Nanobody substitutions against a Bacteroidota lysozyme inhibitor domain protein

The surface this nanobody covers runs from an exposed loop, across a short helix, to a set of strands and the loops beside them. It belongs to a C-type lysozyme inhibitor domain-containing protein from Bacteroidota. Every structure and binding outcome described here is computed, not measured.

Target sequence: MFASVASAQLSPKGADKDKHGCKGSAGYTFSVIKNDCVRIFEEKIQLKEVDNKKSYISNAAVILSEDGKKAEIFLPSSDGSLVLDKLASKKAVVYKKGQYTLTKNKNAYTLKLANKVVFKS

Starting nanobody sequence: EVQLVESGGGLVQPGGSLTLSCAASGFTFPIGFMAWYRQAPGKKRELVAGVFIDGDTIYMDSVKGRFTISRDNAKNSVYLQMNSLRAEDTAVYYCAATLKGRLLRYYWGQGTLVTVSS

Structure prediction before any mutation:
């Protein structure tokens, strides 16, 4: 057994859980769309920051609702998520909230902040 | 300044074993997630295995049962025991780490080459 697994009932009290009960030390964060704790790096839609002059690489992740009407964005600068609403358009798949715009073009995603591309798949 | 230094790569025959090691230094905040990624020529970098600060682990499907990730929090080190190696495991292996609470910001090592060939 290589993993350190505590099989006893002496789990740490809620000090490592957020207000939604997600255990951050194990990589979990709350997804509004899934209404559950998720590990963001396991999500299929990953976007890379377009400015990579830093000593680290930042990603964003996207979870789409089953009906396609909402997109939940997880950003490296934020502790929670942001839920974007699909705009009424027959020409393009676009989600927006505030200054964030997420555009889906086939299987490619582009996230803009105030018209500047900040993340893309 | 955060540095990740990998070691343990090399040439090994199919069915052989290697242990990769990675030591992290220069951090001012607790390290949250530590992982091994790999990248073969012409392919995208992929997650091989990861371990969280509480010891929970994740593995890609093709390495389950053959690879074991572990970490030593006192040494800020992560290890990858690779058994039953196959030609398809040939790649540059990269150590990665994130700070606690910043799971979408990755620090990377320079990589260590693993070649599985007769």
């Amino acid at each position: 057994m290589f993993a350190s697994v505590a099989s006893a009932q002496l789990s740490p009290k809620g000090a490592d859980k957020d207000k939604h009960g997600c255990k951050g030390s194990a990589g979990y964060t709350f997804s509004v769309i899934k209404n559950d704790c998720v590990r963001i790096f396991e999500e299929k839609i990953q976007l890379k920051e377009v400015d990579n002059k830093k000593s680290y690489i930042s990603n964003a992740a996207v979870i789409l609702s089953e009906d396609g009407k909402k997109a939940e964005i997880f950003l490296p600068s934020s502790d929670g998520s942001l839920v974007l609403d699909k705009l009424a358009s027959k020409k393009a798949v676009v989600y927006k909230k505030g200054q964030y715009t997420l555009t889906k073009n086939k299987n490619a995603y582009t996230l803009k902040l105030a018209n500047k591309v900040v993340f893309k798949s | 300044e955060v540095q990740l230094v990998e070691s343990g790569g090399g040439l090994v025959q199919p069915g052989g074993s290697l242990t990769l090691s990675c030591a992290a230094s220069g951090f001012t905040f607790p390290i949250g997630f530590m992982a091994w990624y790999r990248q073969a020529p012409g392919k995208k970098r992929e997650l091989v295995a990861g371990v969280f600060i509480d010891g929970d682990t994740i593995y890609m499907d093709s390495v389950k049962g053959r690879f074991t990730i572990s970490r030593d929090n006192a040494k800020n080190s992560v290890y990858l025991q690779m058994n039953s190696l196959r030609a398809e495991d040939t790649a540059v292996y990269y150590c990665a780490a994130t700070l606690k609470g910043r799971l979408l910001r990755y620090y990377w090592g320079q990589g260590t080459l693993v070649t599985v060939s007769s």

At the start, the binder's CDR2 lies against the target loop around K23 to G27 and against R39, while both CDR1 and CDR2 reach target F41 on the helix. CDR3 makes backbone hydrogen bonds with target strand residues I57 and N59.

The first design substitutes Y to W at position 106 in CDR3, where the tyrosine makes only a backbone hydrogen bond with target I57. It is expected to be a stronger binder and becomes the incumbent, the best design so far and the basis for further substitutions. Tryptophan keeps that bond and also rests against target F41, so its larger ring probably bridges the gap from strand to helix.

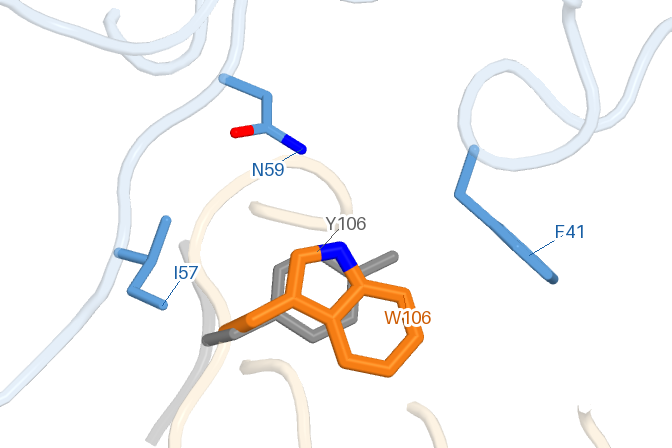
Y to W at position 106, with the old side chain gray, the new one orange, and target F41, I57 and N59 blue. Each close-up shows one of several predicted models, with close polar atoms joined by dashes; the discussion ignores those that don't recur across predictions.

Next comes R to I at position 105, whose arginine lies against target Y56. Predicted binding is about the same, and the incumbent stays. Isoleucine touches target Y56 and P76, and binder L103 now meets target F41, but the added nonpolar contact brings no clear benefit here.

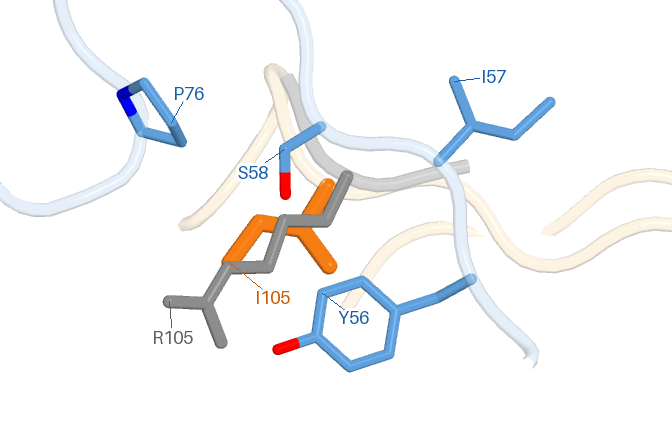
R to I at position 105, beside target Y56 and P76.

In CDR1, F to V at position 33 replaces a ring that leans on target F41. No real change in binding is expected, and the substitution is not kept. Valine has no steady target contact, but binder L47 now reaches target F41 and binder I58 reaches target E42, which may compensate.

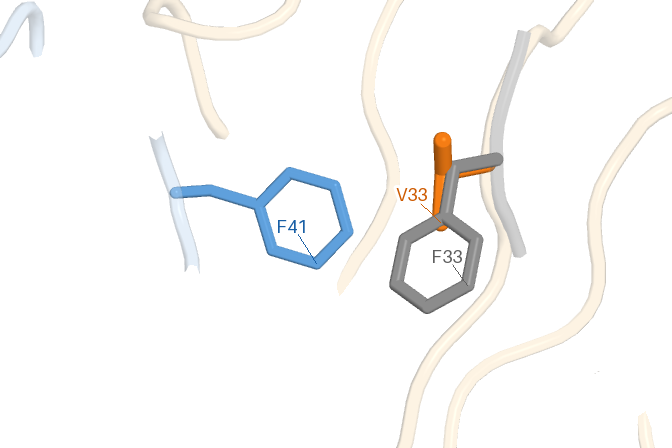
F to V at position 33, with target F41.

One design combines F to Y at position 52, R to N at position 102 and L to T at position 104. Binder F52 covers target S25, A26, G27, R39 and F41; R102 forms a salt bridge with target D79; and L104 nestles among target I40, N59, F74, L75 and P76. The combination is expected to be a weaker binder. The pose shifts, Y52 retains only target G27 and R39, and N102 and T104 merely graze the surface. Threonine is probably too small and polar for the leucine's largely hydrophobic site, though the effects cannot be separated.

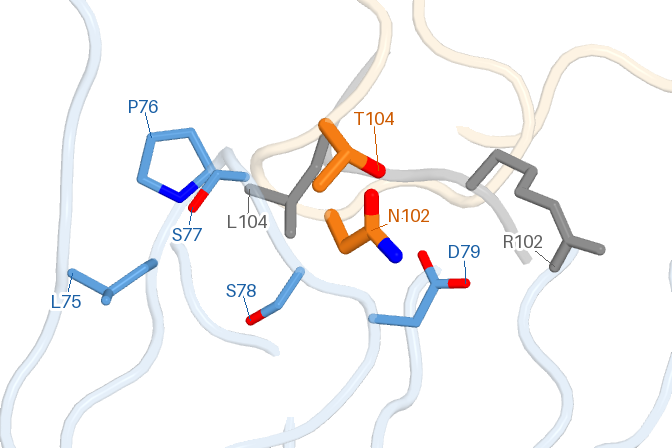
L to T at position 104 and R to N at position 102 near target L75 to D79, with the old binder overlaid on the new pose.

F to R at position 52 changes the same ring, which spans the target's S25 loop and F41. A far weaker binder is expected. The complex cannot be modelled with confidence, so no new contacts can be described. Plausibly, a flexible, positively charged side chain is a poor replacement for a flat ring beside target R39.

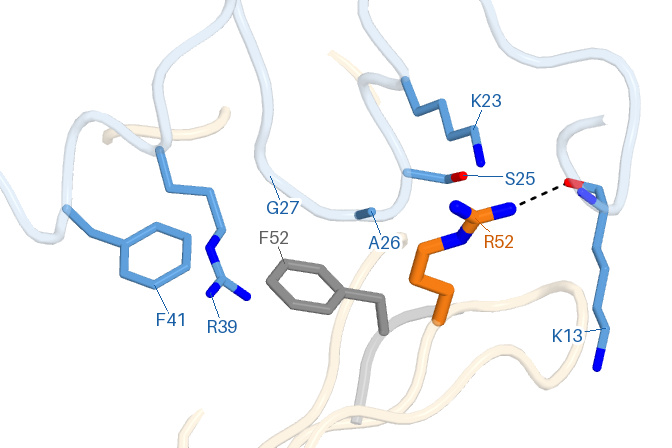
F to R at position 52, with target K23, S25, R39 and F41.

With F to L at position 52, an aliphatic side chain takes the ring's place between the target's loop and helix. This design is expected to be a weaker binder. Leucine reaches only target A26 and F41, which suggests that hydrophobicity is not enough without the ring's breadth.

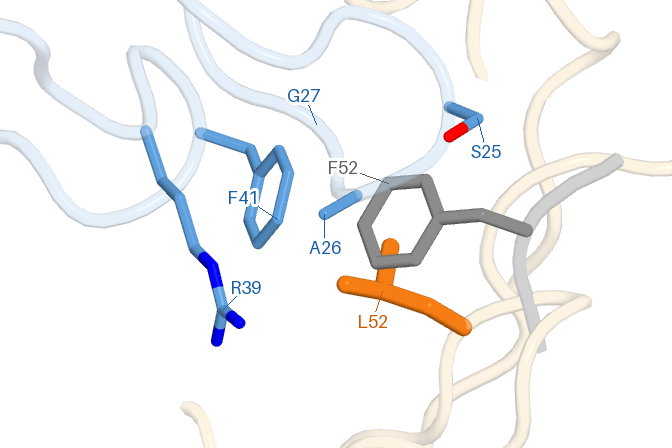
F to L at position 52, among target A26, G27, R39 and F41.

Another design joins I to L at position 53, D to S at position 56 and R to I at position 105. Beforehand, I53 touches target S25, D56 forms a salt bridge with target R39, and R105 lies on target Y56. The result is expected to be a far stronger binder, and all three substitutions enter the incumbent. Binder L53 and D54 both gain backbone hydrogen bonds with target S25, S56 only brushes target A26 and R39, and I105 adds target P76. Binder R102 also bonds to the backbone of target L75. Since I105 alone was neutral, a better seating of CDR2 is a likely contributor, but no single substitution can be credited.

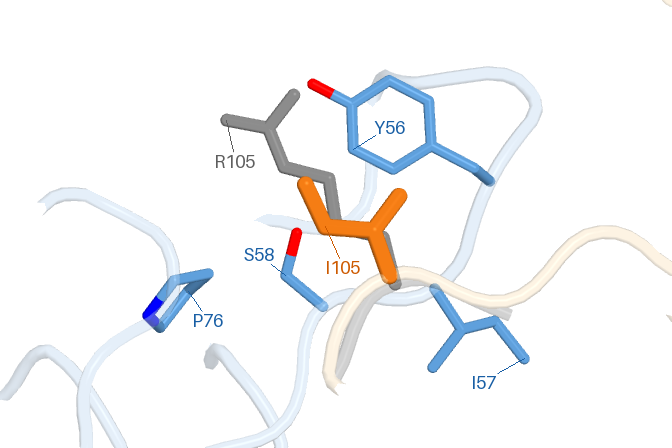
R to I at position 105, with target Y56, I57, S58 and P76.

Within CDR2, F to L at position 52, D to E at position 54 and S to E at position 56 come together. F52 covers target A26, G27, R39 and F41, D54 pairs with target K23 and bonds to the target's S25 backbone, and S56 makes little contact. The prediction is a much weaker binder. L52 touches only target S25 and A26, E56 takes over the salt bridge, and E54 hydrogen bonds to target S25 but approaches the like charge of target D16. Binder L53 loses its hold on target S25. Reduced packing, repulsion and disturbed backbone pairing may all contribute.

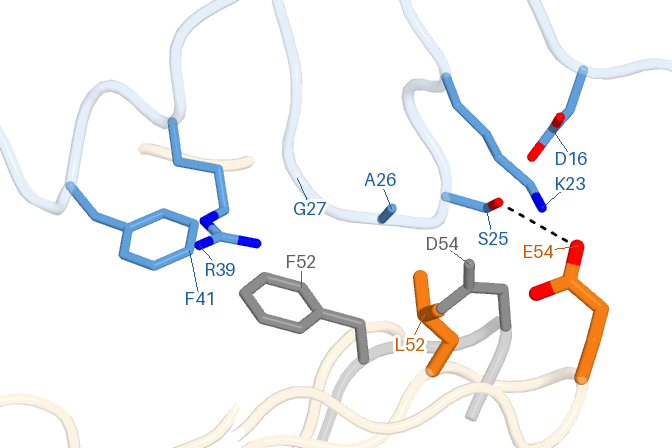
F to L at position 52 and D to E at position 54, near target D16, K23, S25 and F41.

On its own, F to Y at position 52 adds a hydroxyl to the ring covering target A26, G27, R39 and F41. It is expected to make a far weaker binder. Tyrosine keeps those contacts and gains a hydrogen bond to target E42, so its contacts do not explain the loss. Accommodating a polar hydroxyl here may cost more than that bond returns.

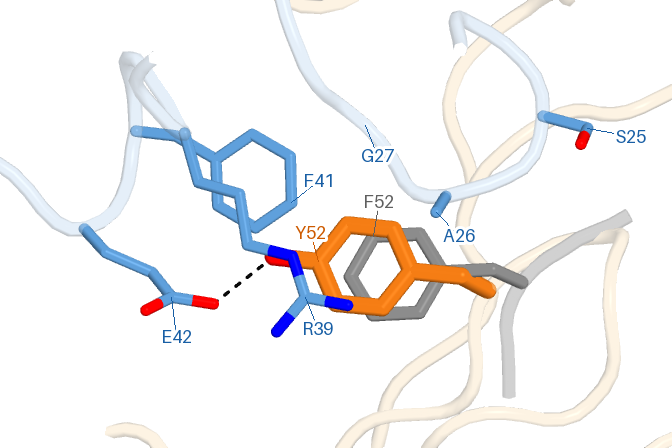
F to Y at position 52, with target G27, R39, F41 and E42.

W to Y at position 106 restores the starting residue where tryptophan touches target F41 and bonds to target I57. This reversion is expected to be a much weaker binder. The backbone bond survives while the F41 contact disappears, supporting the idea that reach to the helix matters.

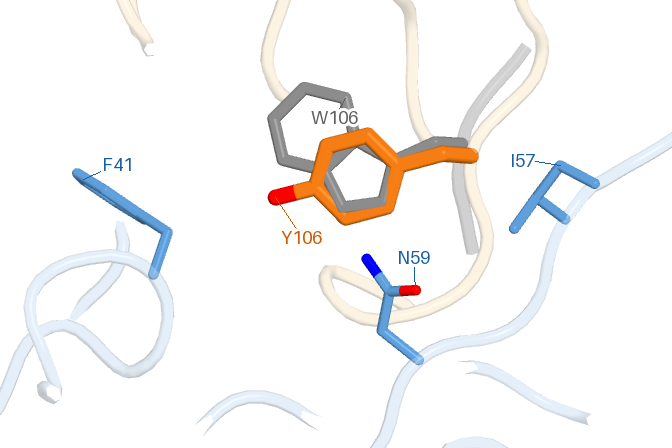
W to Y at position 106, beside target F41, I57 and N59.

The next design carries F to L at position 33, R to N at position 102 and W to Y at position 106. Both old rings touch target F41, while R102 bonds to the backbone of target L75 and S78 and lies against D79. A far weaker binder is predicted. L33 still meets target F41, Y106 does not, and N102 bonds to the backbone of target P76. The tyrosine could account for the loss, leaving the other substitutions hard to judge.

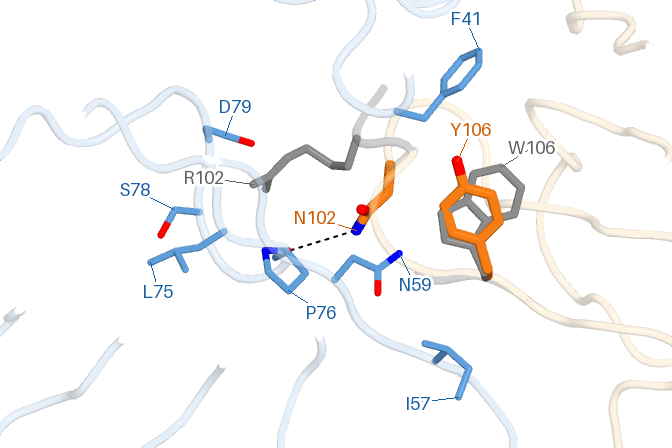
R to N at position 102 and W to Y at position 106, with target F41, I57, L75, P76 and S78.

S to R at position 56 replaces a serine that only skims target A26 and R39. The design is expected to be a far weaker binder. The new arginine sits close to target R39, making repulsion between positive charges the likely cause.

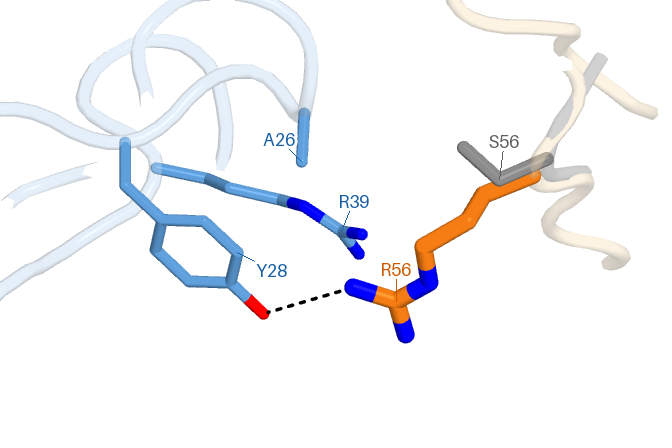
S to R at position 56 near target A26, Y28 and R39, with the old binder overlaid on the new pose.

I to V at position 105 shortens a side chain touching target Y56 and P76. Expected binding is essentially unchanged, and the incumbent keeps isoleucine. Valine holds only target Y56, again suggesting that reaching P76 from here matters little.

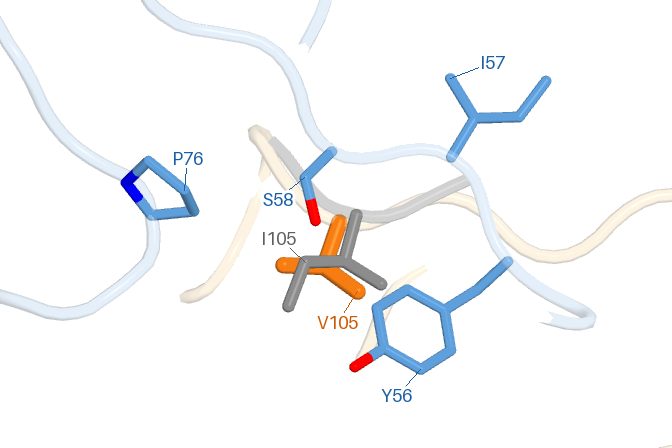
I to V at position 105, beside target Y56 and P76.

W to F at position 106 puts a smaller ring where tryptophan meets target F41 and I57. A weaker binder is expected, though the drop is smaller than with tyrosine. Phenylalanine preserves both the F41 contact and the backbone bond, so tryptophan's advantage presumably lies in its broader surface.

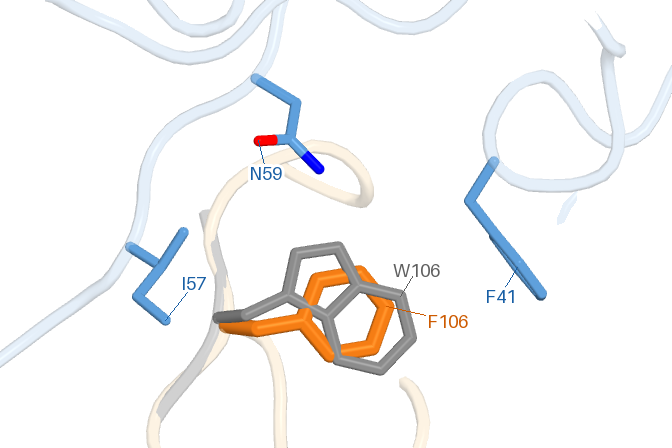
W to F at position 106, with target F41, I57 and N59.

A further design makes I to S at position 58, K to L at position 100 and W to Y at position 106. Binder I58 and W106 touch target F41, and K100 has no lasting target contact. It is expected to be a much weaker binder. The new serine stays against target F41 and bonds to target E42, while L100 remains unengaged. Y106 trades target F41 for N59, and binder L103 also leaves F41, so thinner cover of that ring is a plausible cause.

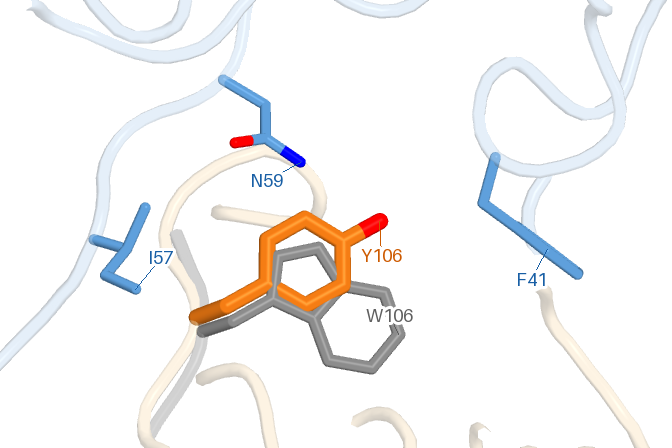
W to Y at position 106, shown with target F41, I57 and N59.

L to P at position 99 alters a CDR3 residue that makes no steady contact with the target. This design is expected to be a stronger binder and becomes the incumbent. Proline makes no steady contact either, so the contacts offer no explanation; its restricted backbone may help hold CDR3 in shape. Binder R102 loses its bonds to target L75 and S78, as it does in several weaker predictions, suggesting that those bonds are dispensable.

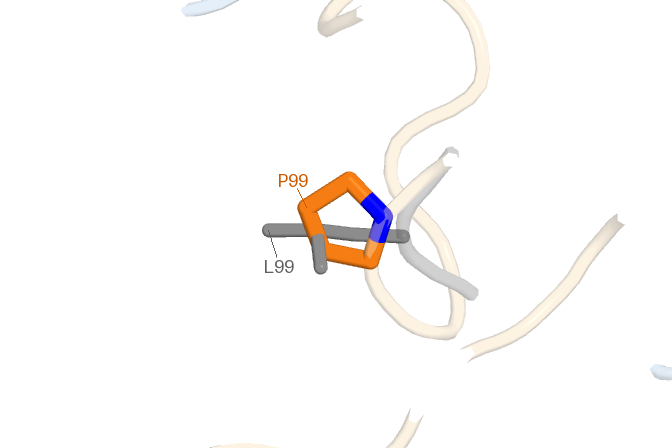
L to P at position 99, with no target residue near enough to draw.

F to L at position 33, I to K at position 58 and W to Y at position 106 together replace residues that all touch target F41. The outcome is expected to be a far weaker binder. L33 keeps that contact and K58 forms a salt bridge with target E42, but binder Y106 and L103 both lose target F41. The new charge pair apparently cannot make up for the other changes, consistent with every other return to tyrosine at 106.

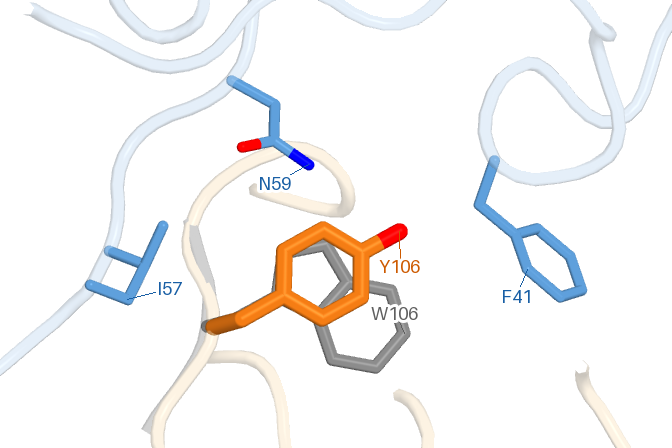
W to Y at position 106, near target F41, I57 and N59.

The best design overall carries I to L at position 53, D to S at position 56, L to P at position 99, R to I at position 105 and Y to W at position 106. Its interface is modelled with confidence, and it is expected to be a far stronger binder than the starting nanobody.

Final sequence: EVQLVESGGGLVQPGGSLTLSCAASGFTFPIGFMAWYRQAPGKKRELVAGVFLDGSTIYMDSVKGRFTISRDNAKNSVYLQMNSLRAEDTAVYYCAATPKGRLLIWYWGQGTLVTVSS

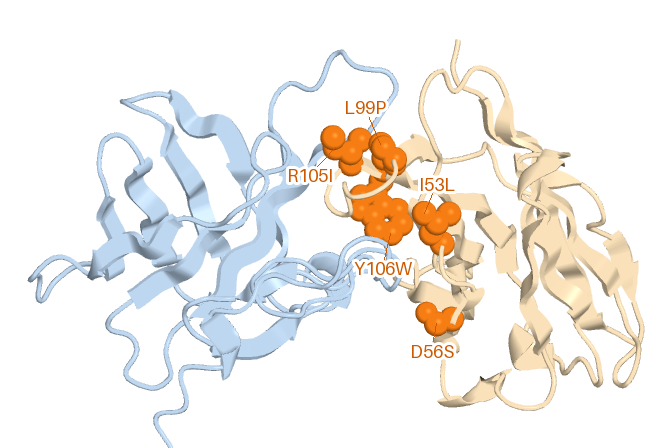
The whole final complex, with the target pale blue, the binder pale orange, and side chains that differ from the start as orange spheres.

The predictions favor a binder that surrounds target F41 with nonpolar side chains and pairs its backbone with target S25, I57 and N59. The clearest preferences are phenylalanine at binder position 52, over leucine, tyrosine or arginine, and tryptophan at 106, followed by phenylalanine and then tyrosine. The favored design also retains L104 in the target's hydrophobic patch and D54 against target K23, although both are changed only in combinations.

Binder L53, S56 and I105 are favored as a set, and proline is favored at 99 despite lying off the interface. Positions 33 and 105 are more tolerant, each accepting valine. The predictions argue against a positive charge at 52 or 56, near target R39, and against taking a new polar contact as a sign of progress, since every design that gains a hydrogen bond or salt bridge to target E42 is expected to be a far weaker binder.